A lone phenylalanine sat among valines and other small side chains at the binding site studied here, a patch of beta strands and neighboring loops. The target was a DUF2141 domain-containing protein (possibly just one domain of it) from Bacteria candidate phyla, and the binder was a nanobody of 126 residues.

Target sequence: MWLGGVLALLSAATAAPEPATARPETPSTIAVHVRGARSSRGELVVVLYGANPDDFLKKGRRLARERVPARTEAVTVRLAAPGPGLYAVAVYHDENGNRKFDRRWFGLPVEGFGVSNNPKVTLRAPSHAEAAFPVGRGLAVVEISLRY

Starting nanobody: EVQLVESGGGLVQPGGSLRLSCAASGRTSSIYILAWFRQAPGQEREFVAGIHPRLNLDLYADSVRGRFTNSRDNSKNTLYLQMNSLRAEDTAVYYCAADVSYGHVINLTADQFDYWGQGTLVTVSS

Backbone model:
């Protein structure tokens, strides 16, 4: 007669993590670091576009938009993307607060403007191909410099 | 050429706090991102928190935002991770990692990081 208490160490398997975030449908997060605003007037408007080049910089075709107070110091703005994929980001400085700069401009922008990858400024609007970047799971960091 | 040494891991109760340290040496001026990753058993390494030193930018995974805080001591080239309100799911080996590759876009995934420390174990358990 013996009392063999086999204490099963199955409790170690309880480390199956339930992430606090919504992992199955968790969007990828894009931290957009914006610098070069010339004034603290108005807002910075940060706009996310997907993989379709025909949607880029088009009214009504954005995936997400965030507005933050403008600052001359750098500002970080977080965008939720619907998952891994190809994206492009545009930022404009709505200095007068009229909120009418979400239309594409012909020629150079009147207000501060920038897109992901910081392509060289020309007389033409940047293309989707110039601004596009891949995003994986989790967090990506994108540095964008405004130009006026 | 970059060496990373972690310390500060240990056993802590749920709701407790712990501070990790990552001492960087070698060509530390080449670092674009210095980050903490963690790996639980059976899982891939996942990004936790990091800094972009040139941009003075702190980065956090959504799962730790508000609970974990970066800080650093520039005189010691040391990155700290203050971990508060710890939960069982925070149990993992925590790694310090450095990305020395320049880019306008950096995905914070393990395969983008060039240098790794040996890891420090954090166990959150009653």
């Amino acid at each position: 007669m013996w009392l063999g208490g086999v204490l099963a160490l199955l409790s170690a398997a309880t480390a199956a993590p339930e992430p606090a975030t919504a992992r199955p449908e968790t969007p990828s997060t894009i931290a957009v670091h914006v610098r070069g605003a010339r004034s603290s007037r108005g807002e910075l408007v940060v706009v996310l576009y997907g993989a379709n080049p025909d949607d880029f910089l088009k009214k009504g075709r954005r995936l997400a938009r965030e507005r933050v107070p403008a600052r001359t110091e750098a500002v970080t703005v977080r965008l939720a993307a619907p998952g891994p994929g190809l994206y492009a980001v545009a930022v404009y400085h709505d200095e007068n607060g009229n909120r009418k700069f979400d239309r594409r401009w012909f020629g150079l922008p009147v207000e501060g403007f920038g897109v992901s990858n910081n392509p060289k400024v020309t007389l033409r609007a940047p293309s989707h191909a110039e601004a596009a970047f891949p995003v994986g799971r989790g967090l990506a960091v994108v540095e964008i410099s405004l130009r006026y | 050429e970059v060496q990373l040494v972690e310390s500060g891991g240990g056993l802590v109760q749920p709701g407790g706090s712990l501070r990790l340290s990552c001492a960087a040496s070698g060509r530390t001026s080449s670092i674009y991102i210095l980050a903490w990753f963690r790996q639980a058993p059976g899982q891939e390494r996942e990004f936790v928190a990091g800094i972009h030193p040139r941009l003075n930018l702190d980065l956090y995974a959504d799962s730790v935002r508000g609970r974990f805080t970066n800080s650093r001591d520039n005189s010691k080239n040391t990155l700290y991770l203050q971990m508060n309100s710890l939960r069982a799911e925070d149990t993992a080996v925590y790694y310090c990692a450095a990305d020395v590759s320049y880019g306008h876009v950096i995905n914070l995934t393990a395969d983008q990081f060039d240098y790794w420390g040996q890891g420090t174990l954090v166990t959150v358990s009653s």

The structures and every shift in binding described here came from computation, not from experiment. Numbering runs sequentially along each chain and follows no antibody scheme.

In the starting model, the nanobody's CDR3 lay along the target strand running from Leu139 to Glu143, paired with it through backbone hydrogen bonds, and reached across to that phenylalanine, Phe133. CDR2 leucines covered adjacent strands, while framework Phe47 rested on target Leu139 and framework Asp62 formed a salt bridge with target Arg78. Every replacement below was made in the nanobody and compared with the baseline, meaning the best design up to that point.

## Design 1: position 109

With p.Thr109Lys, predicted affinity decreased sharply. Thr109 in CDR3 had only grazed target Arg137, yet the lysine variant could not be placed reliably on the target. Bringing a long, positively charged side chain near an arginine may have caused repulsion.

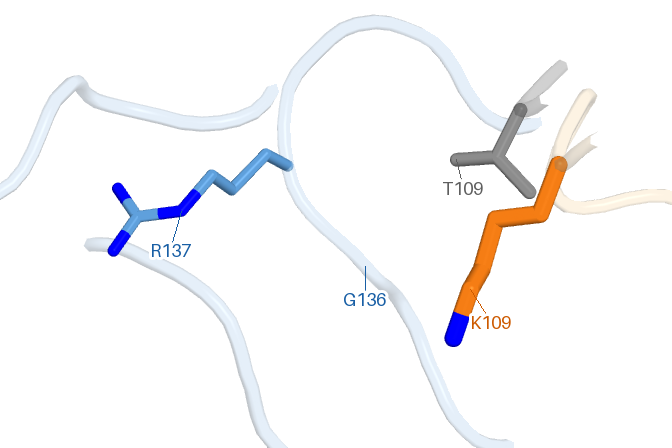
Close-up of p.Thr109Lys near target Gly136 and Arg137, with the old side chain in gray, the new one in orange and target residues in blue. Throughout, dashed lines are the polar contacts of just the one model drawn; some don't hold up in repeat predictions, and the text doesn't count them.

## Design 2: position 105

The p.Val105Leu design scored far below the baseline. Val105 in CDR3 had nestled against target Phe133 and Val142, and leucine left the model without a dependable binding mode. Both residues are hydrophobic, so the likely problem was shape, with the longer leucine overfilling a snug space.

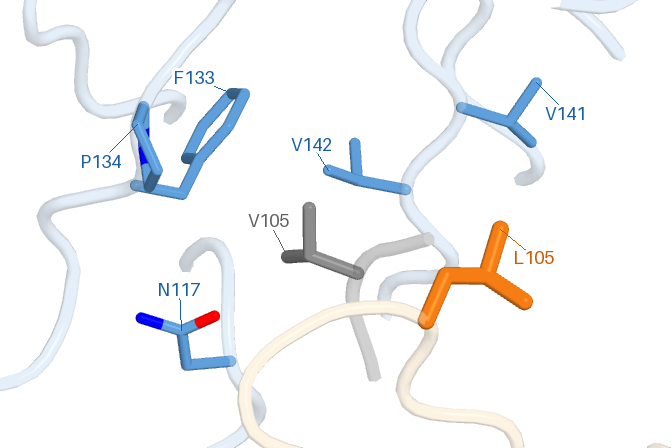
Position 105 with p.Val105Leu, beside target Phe133, Pro134, Val141 and Val142.

## Design 3: position 107

Computed binding went down steeply with p.Asn107Lys. Asn107 in CDR3 had hydrogen-bonded to the backbone of target Pro134 and Gly136 while lying against Val135. No trustworthy complex emerged with lysine, whose long, flexible chain probably could not reproduce the geometry of a short amide.

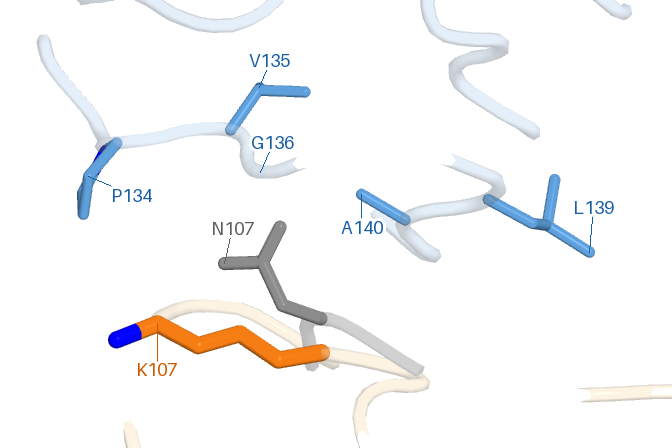
The p.Asn107Lys variant laid onto the earlier design's pose, near target Pro134, Val135 and Gly136.

## Design 4: positions 55 and 108

The pair p.Leu55Ser + p.Leu108His was computed to be strongly unfavorable. Leu55 in CDR2 had leaned on target His33 and Glu143. Leu108 in CDR3 had covered target Leu139 and Val141 and made a backbone hydrogen bond to Leu139. The variant's placement was uncertain. Both replacements put polar groups where nonpolar packing had been, but their effects could not be separated.

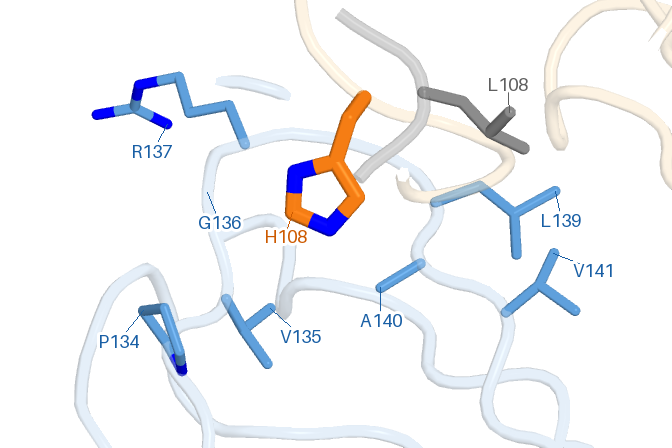
The p.Leu108His replacement, with the variant laid onto the earlier design's pose near target Leu139, Ala140 and Val141.

## Design 5: position 107

Carrying p.Asn107Ser, the nanobody was predicted to bind much more weakly. The model no longer settled on a convincing arrangement. Serine can form hydrogen bonds, but its hydroxyl was presumably too short to link the backbone of target Pro134 and Gly136 as the asparagine amide had.

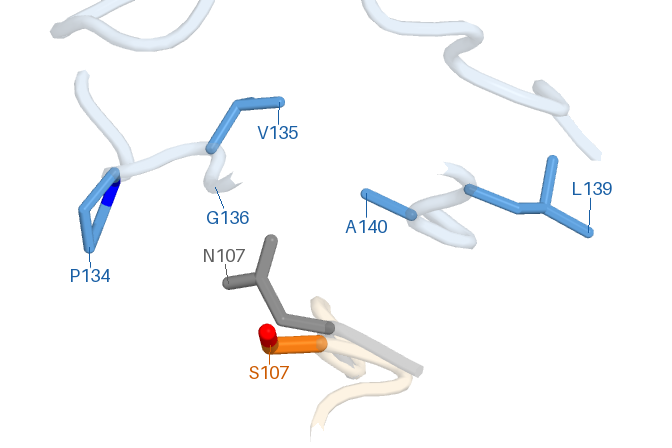
Close-up of p.Asn107Ser with target Pro134, Val135 and Gly136.

## Design 6: positions 104 and 108

Predicted affinity increased with p.His104Ser + p.Leu108Met, and this design became the baseline. In CDR3, His104 had touched target Asn117 and Asn118 and hydrogen-bonded to the latter. Serine gave up those contacts but kept the backbone bond to target Glu143. Met108 preserved both the backbone bond to target Leu139 and the packing over Leu139 and Val141.

Flexible methionine may have fitted that hydrophobic surface better, or removing the histidine ring may have eased crowding. Neither replacement was tested alone, so neither could take the credit.

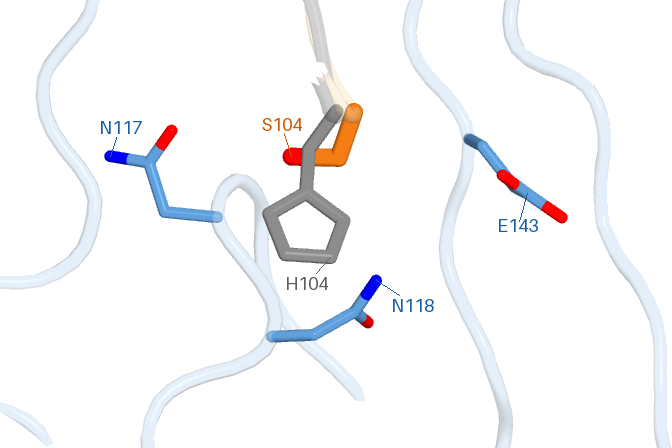
The p.His104Ser replacement beside target Asn117, Asn118 and Glu143.

## Design 7: position 59

The replacement p.Leu59Thr scored far below the new baseline. Leu59 in CDR2 had sat against target Leu139 and Val141, the same pair covered by the nanobody's Met108. With threonine there was no reliable docked structure, suggesting that a shorter, partly polar side chain could not complete this hydrophobic cluster.

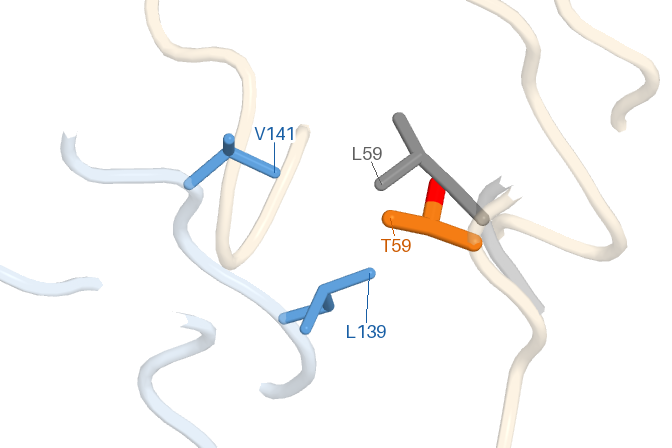
The p.Leu59Thr variant laid onto the earlier design's pose, next to target Leu139 and Val141.

## Design 8: position 104

With p.Ser104Pro, computed binding went down. Proline retained the backbone hydrogen bond to target Glu143 and even added a contact with Asn117, so lost contacts did not explain the result. Its ring restricts the backbone and may have strained CDR3 where it met the target strand.

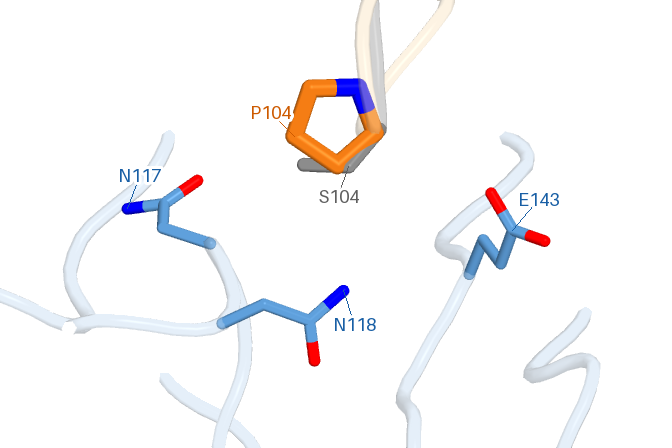
Position 104 with p.Ser104Pro, among target Asn117, Asn118 and Glu143.

## Design 9: position 57

The p.Leu57Thr design was predicted to bind more weakly. Leu57 in CDR2 had spanned target His33 and Thr76, whereas threonine reached only His33. The smaller side chain probably left part of this strand surface uncovered.

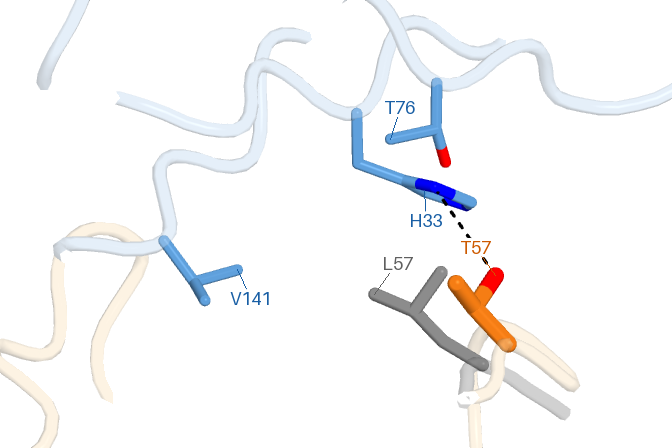
Close-up of p.Leu57Thr with target His33, Thr76 and Val141.

## Design 10: position 107

Introducing p.Asn107Phe was computed to be highly unfavorable. The complex could not be modelled with any certainty, and a phenyl ring has no way to replace the hydrogen bonds to target Pro134 and Gly136. Together with lysine and serine, this pointed to a need for both the size and the polar groups of asparagine.

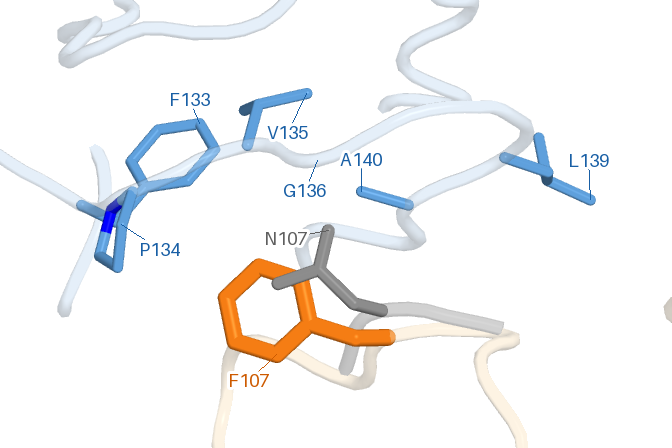
The p.Asn107Phe replacement near target Phe133, Pro134, Val135 and Gly136.

## Design 11: position 104

Predicted affinity decreased greatly with p.Ser104Gly. Like serine, glycine made the backbone hydrogen bond to target Glu143, so the contacts offered no explanation. Glycine may have made the loop too flexible. Given the proline result, this position seemed sensitive to backbone freedom in either direction.

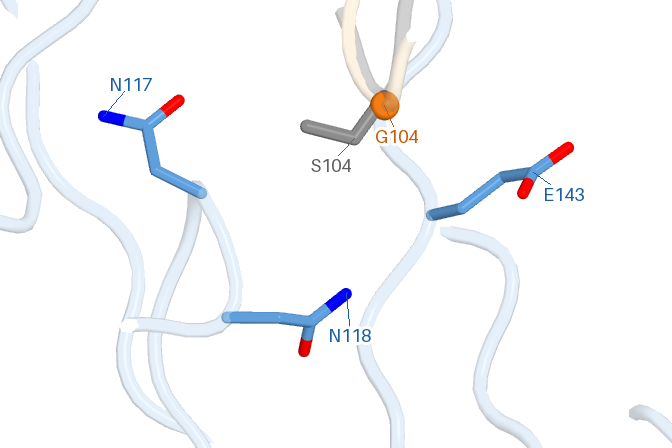
Position 104 with p.Ser104Gly, beside target Asn117, Asn118 and Glu143.

## Design 12: position 106

The p.Ile106Val design scored above the baseline and took its place. Before and after, this CDR3 residue engaged the target through a backbone hydrogen bond with Val141, leaving the gain unexplained by contacts. Valine keeps the beta branching that suits an extended strand, and having one carbon fewer may have let the loop settle more comfortably.

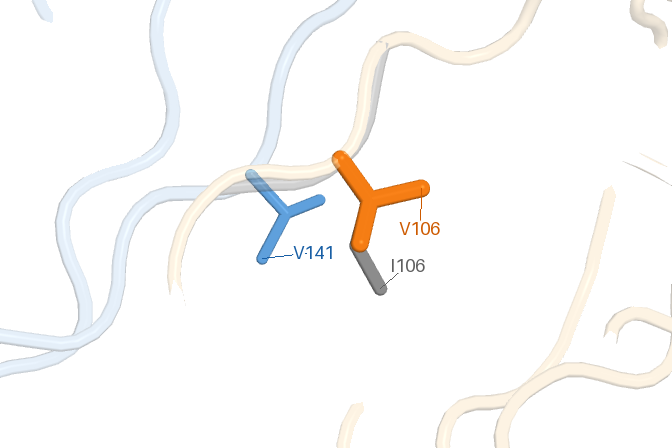
The p.Ile106Val replacement next to target Val141, with the old binder laid onto the new pose.

## Design 13: positions 57 and 105

Combining p.Leu57Phe + p.Val105Thr sent computed binding far down. In this baseline, Leu57 rested on target Thr76 and Val105 on target Phe133 and Val142. The variant found no well-defined position on the target. Threonine resembles valine in shape but brings a hydroxyl to a nonpolar spot, while phenylalanine adds bulk in CDR2. Either or both could have been responsible.

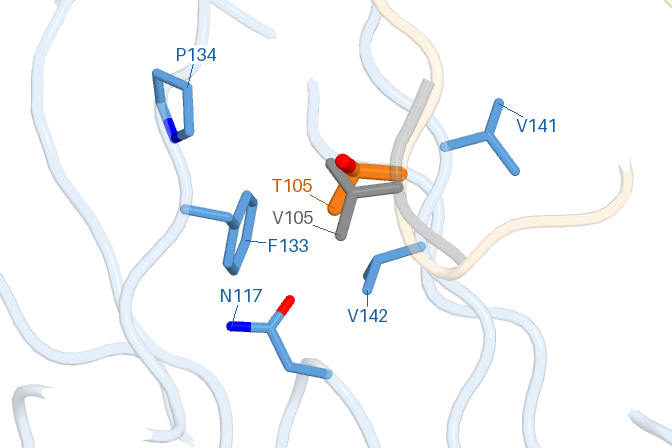
Close-up of p.Val105Thr with target Phe133, Pro134, Val141 and Val142.

## Design 14: position 102

With p.Tyr102Ile, the nanobody was predicted to bind far more weakly. Tyr102 in CDR3 had formed a hydrogen bond to target Glu143, but isoleucine made no lasting contact with the target. Meanwhile, the nanobody's Arg54 gained a salt bridge to Glu143 and came close to the like charge of target Arg35. That mixed exchange apparently did not make up for losing the tyrosine.

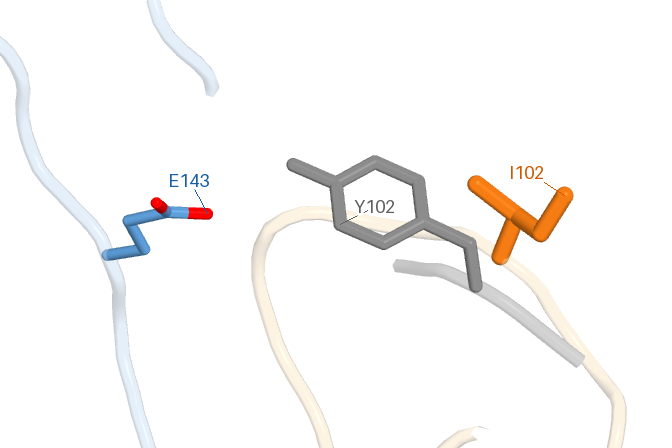
The p.Tyr102Ile replacement and target Glu143.

## Design 15: positions 55 and 107

The combination p.Leu55Val + p.Asn107Ser scored far below the baseline. It altered both the CDR2 packing on target His33 and Glu143 and the CDR3 hydrogen bonds to target Pro134 and Gly136, and no credible binding mode remained. The serine alone had been very damaging in design 5, so this result said little about the valine.

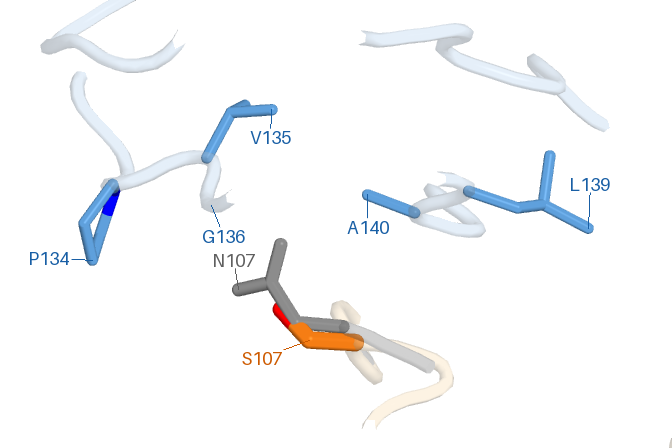
Position 107 with p.Asn107Ser, near target Pro134, Val135 and Gly136.

## Design 16: position 55

On its own, p.Leu55Val caused a large decrease in predicted affinity. Valine still touched target His33 but no longer reached Glu143. The nanobody's Leu57 picked up a contact with His33, without rescuing the design. Leucine's extra length seemed necessary to bridge the two target strands.

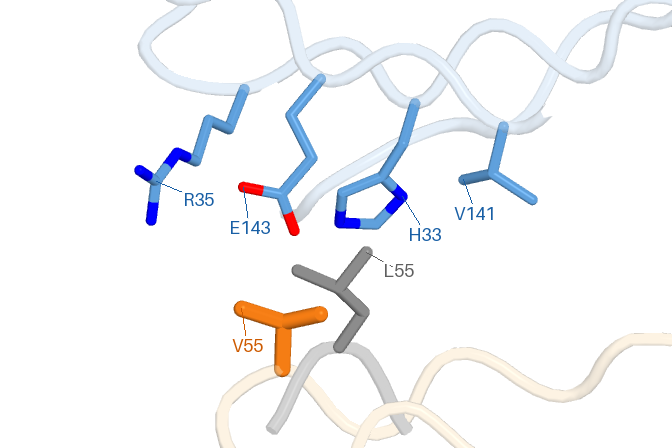
Close-up of p.Leu55Val with target His33, Arg35, Val141 and Glu143.

## Design 17: position 53

The replacement p.Pro53Gly was computed to be favorable and was carried into the baseline. Neither residue at this CDR2 position made a persistent contact with the target, so any benefit was probably indirect. Removing the proline ring may have freed the loop to position its nearby leucines better.

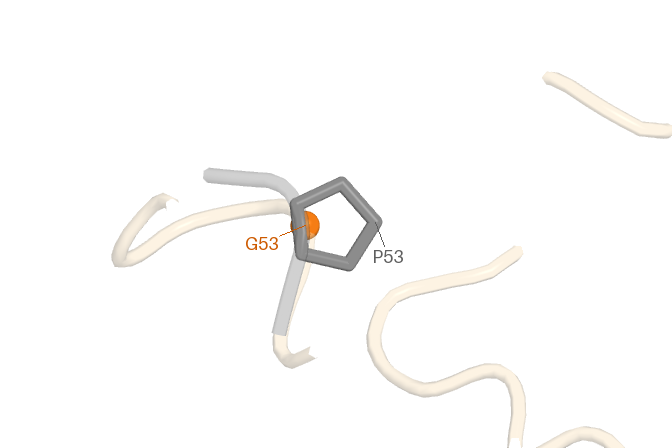
The p.Pro53Gly replacement, with no target residue close enough to be drawn.

## Design 18: position 105

Computed binding went down heavily with p.Val105Ile. Isoleucine shares valine's branching and adds just one carbon, yet the model could no longer place the nanobody with confidence. As with leucine, the space against target Phe133 and Val142 appeared to have no room for extra bulk.

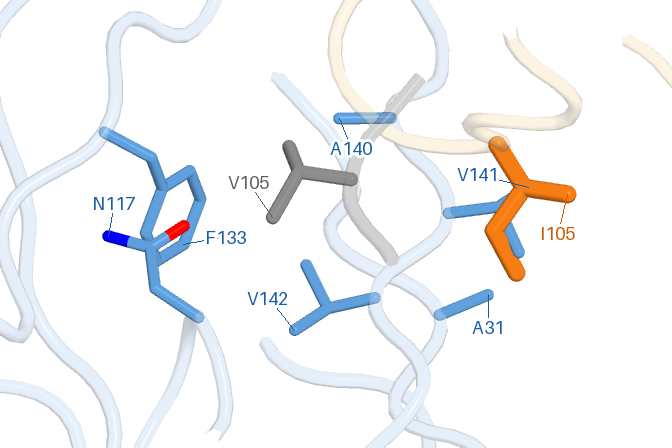
The p.Val105Ile variant laid onto the earlier design's pose, near target Phe133, Ala140, Val141 and Val142.

## The resulting nanobody

The best design overall was design 17, carrying p.Pro53Gly + p.His104Ser + p.Ile106Val + p.Leu108Met. It scored far above the starting nanobody, and its interface was predicted with confidence.

Its sequence: EVQLVESGGGLVQPGGSLRLSCAASGRTSSIYILAWFRQAPGQEREFVAGIHGRLNLDLYADSVRGRFTNSRDNSKNTLYLQMNSLRAEDTAVYYCAADVSYGSVVNMTADQFDYWGQGTLVTVSS

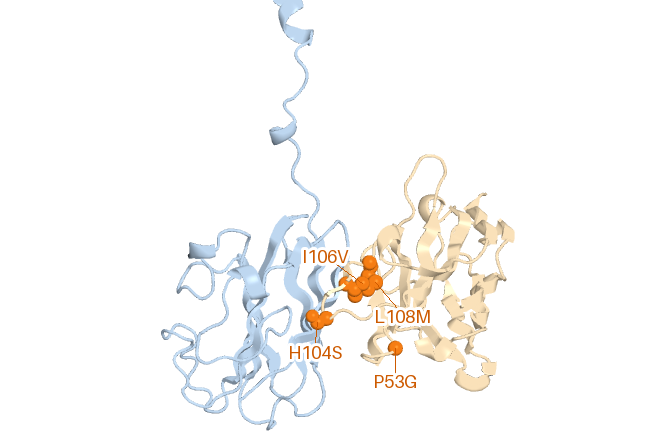
The whole final complex, with the target in pale blue, the nanobody in pale orange and the side chains that differ from the start as orange spheres.

The predictions favored a CDR3 that paired with the target like an extra strand, with nanobody positions 104, 106 and 108 bonding to the backbone of target Glu143, Val141 and Leu139. Serine did best at 104, and valine did better than isoleucine at 106. Between these positions, the models wanted close fits: a small, nonpolar Val105 against target Phe133 and Val142, and the amide of Asn107 against the backbone of target Pro134 and Gly136.

Around that strand, they favored hydrophobic cover for target Leu139 and Val141, supplied by the nanobody's Leu59 and Met108, with Phe47 also on Leu139. Full-length leucines suited 55 and 57, over target His33, Glu143 and Thr76, and glycine was preferred to proline at 53. Tyr102 provided a hydrogen-bonding partner for target Glu143. Framework Asp62 met target Thr29 and Arg78, with the nanobody's Arg65 close to that same arginine, though neither framework position was varied.

The predictions argued against enlarging Val105, replacing Asn107 or Tyr102, shortening the CDR2 leucines, putting glycine or proline at 104, and placing lysine at 109 beside target Arg137.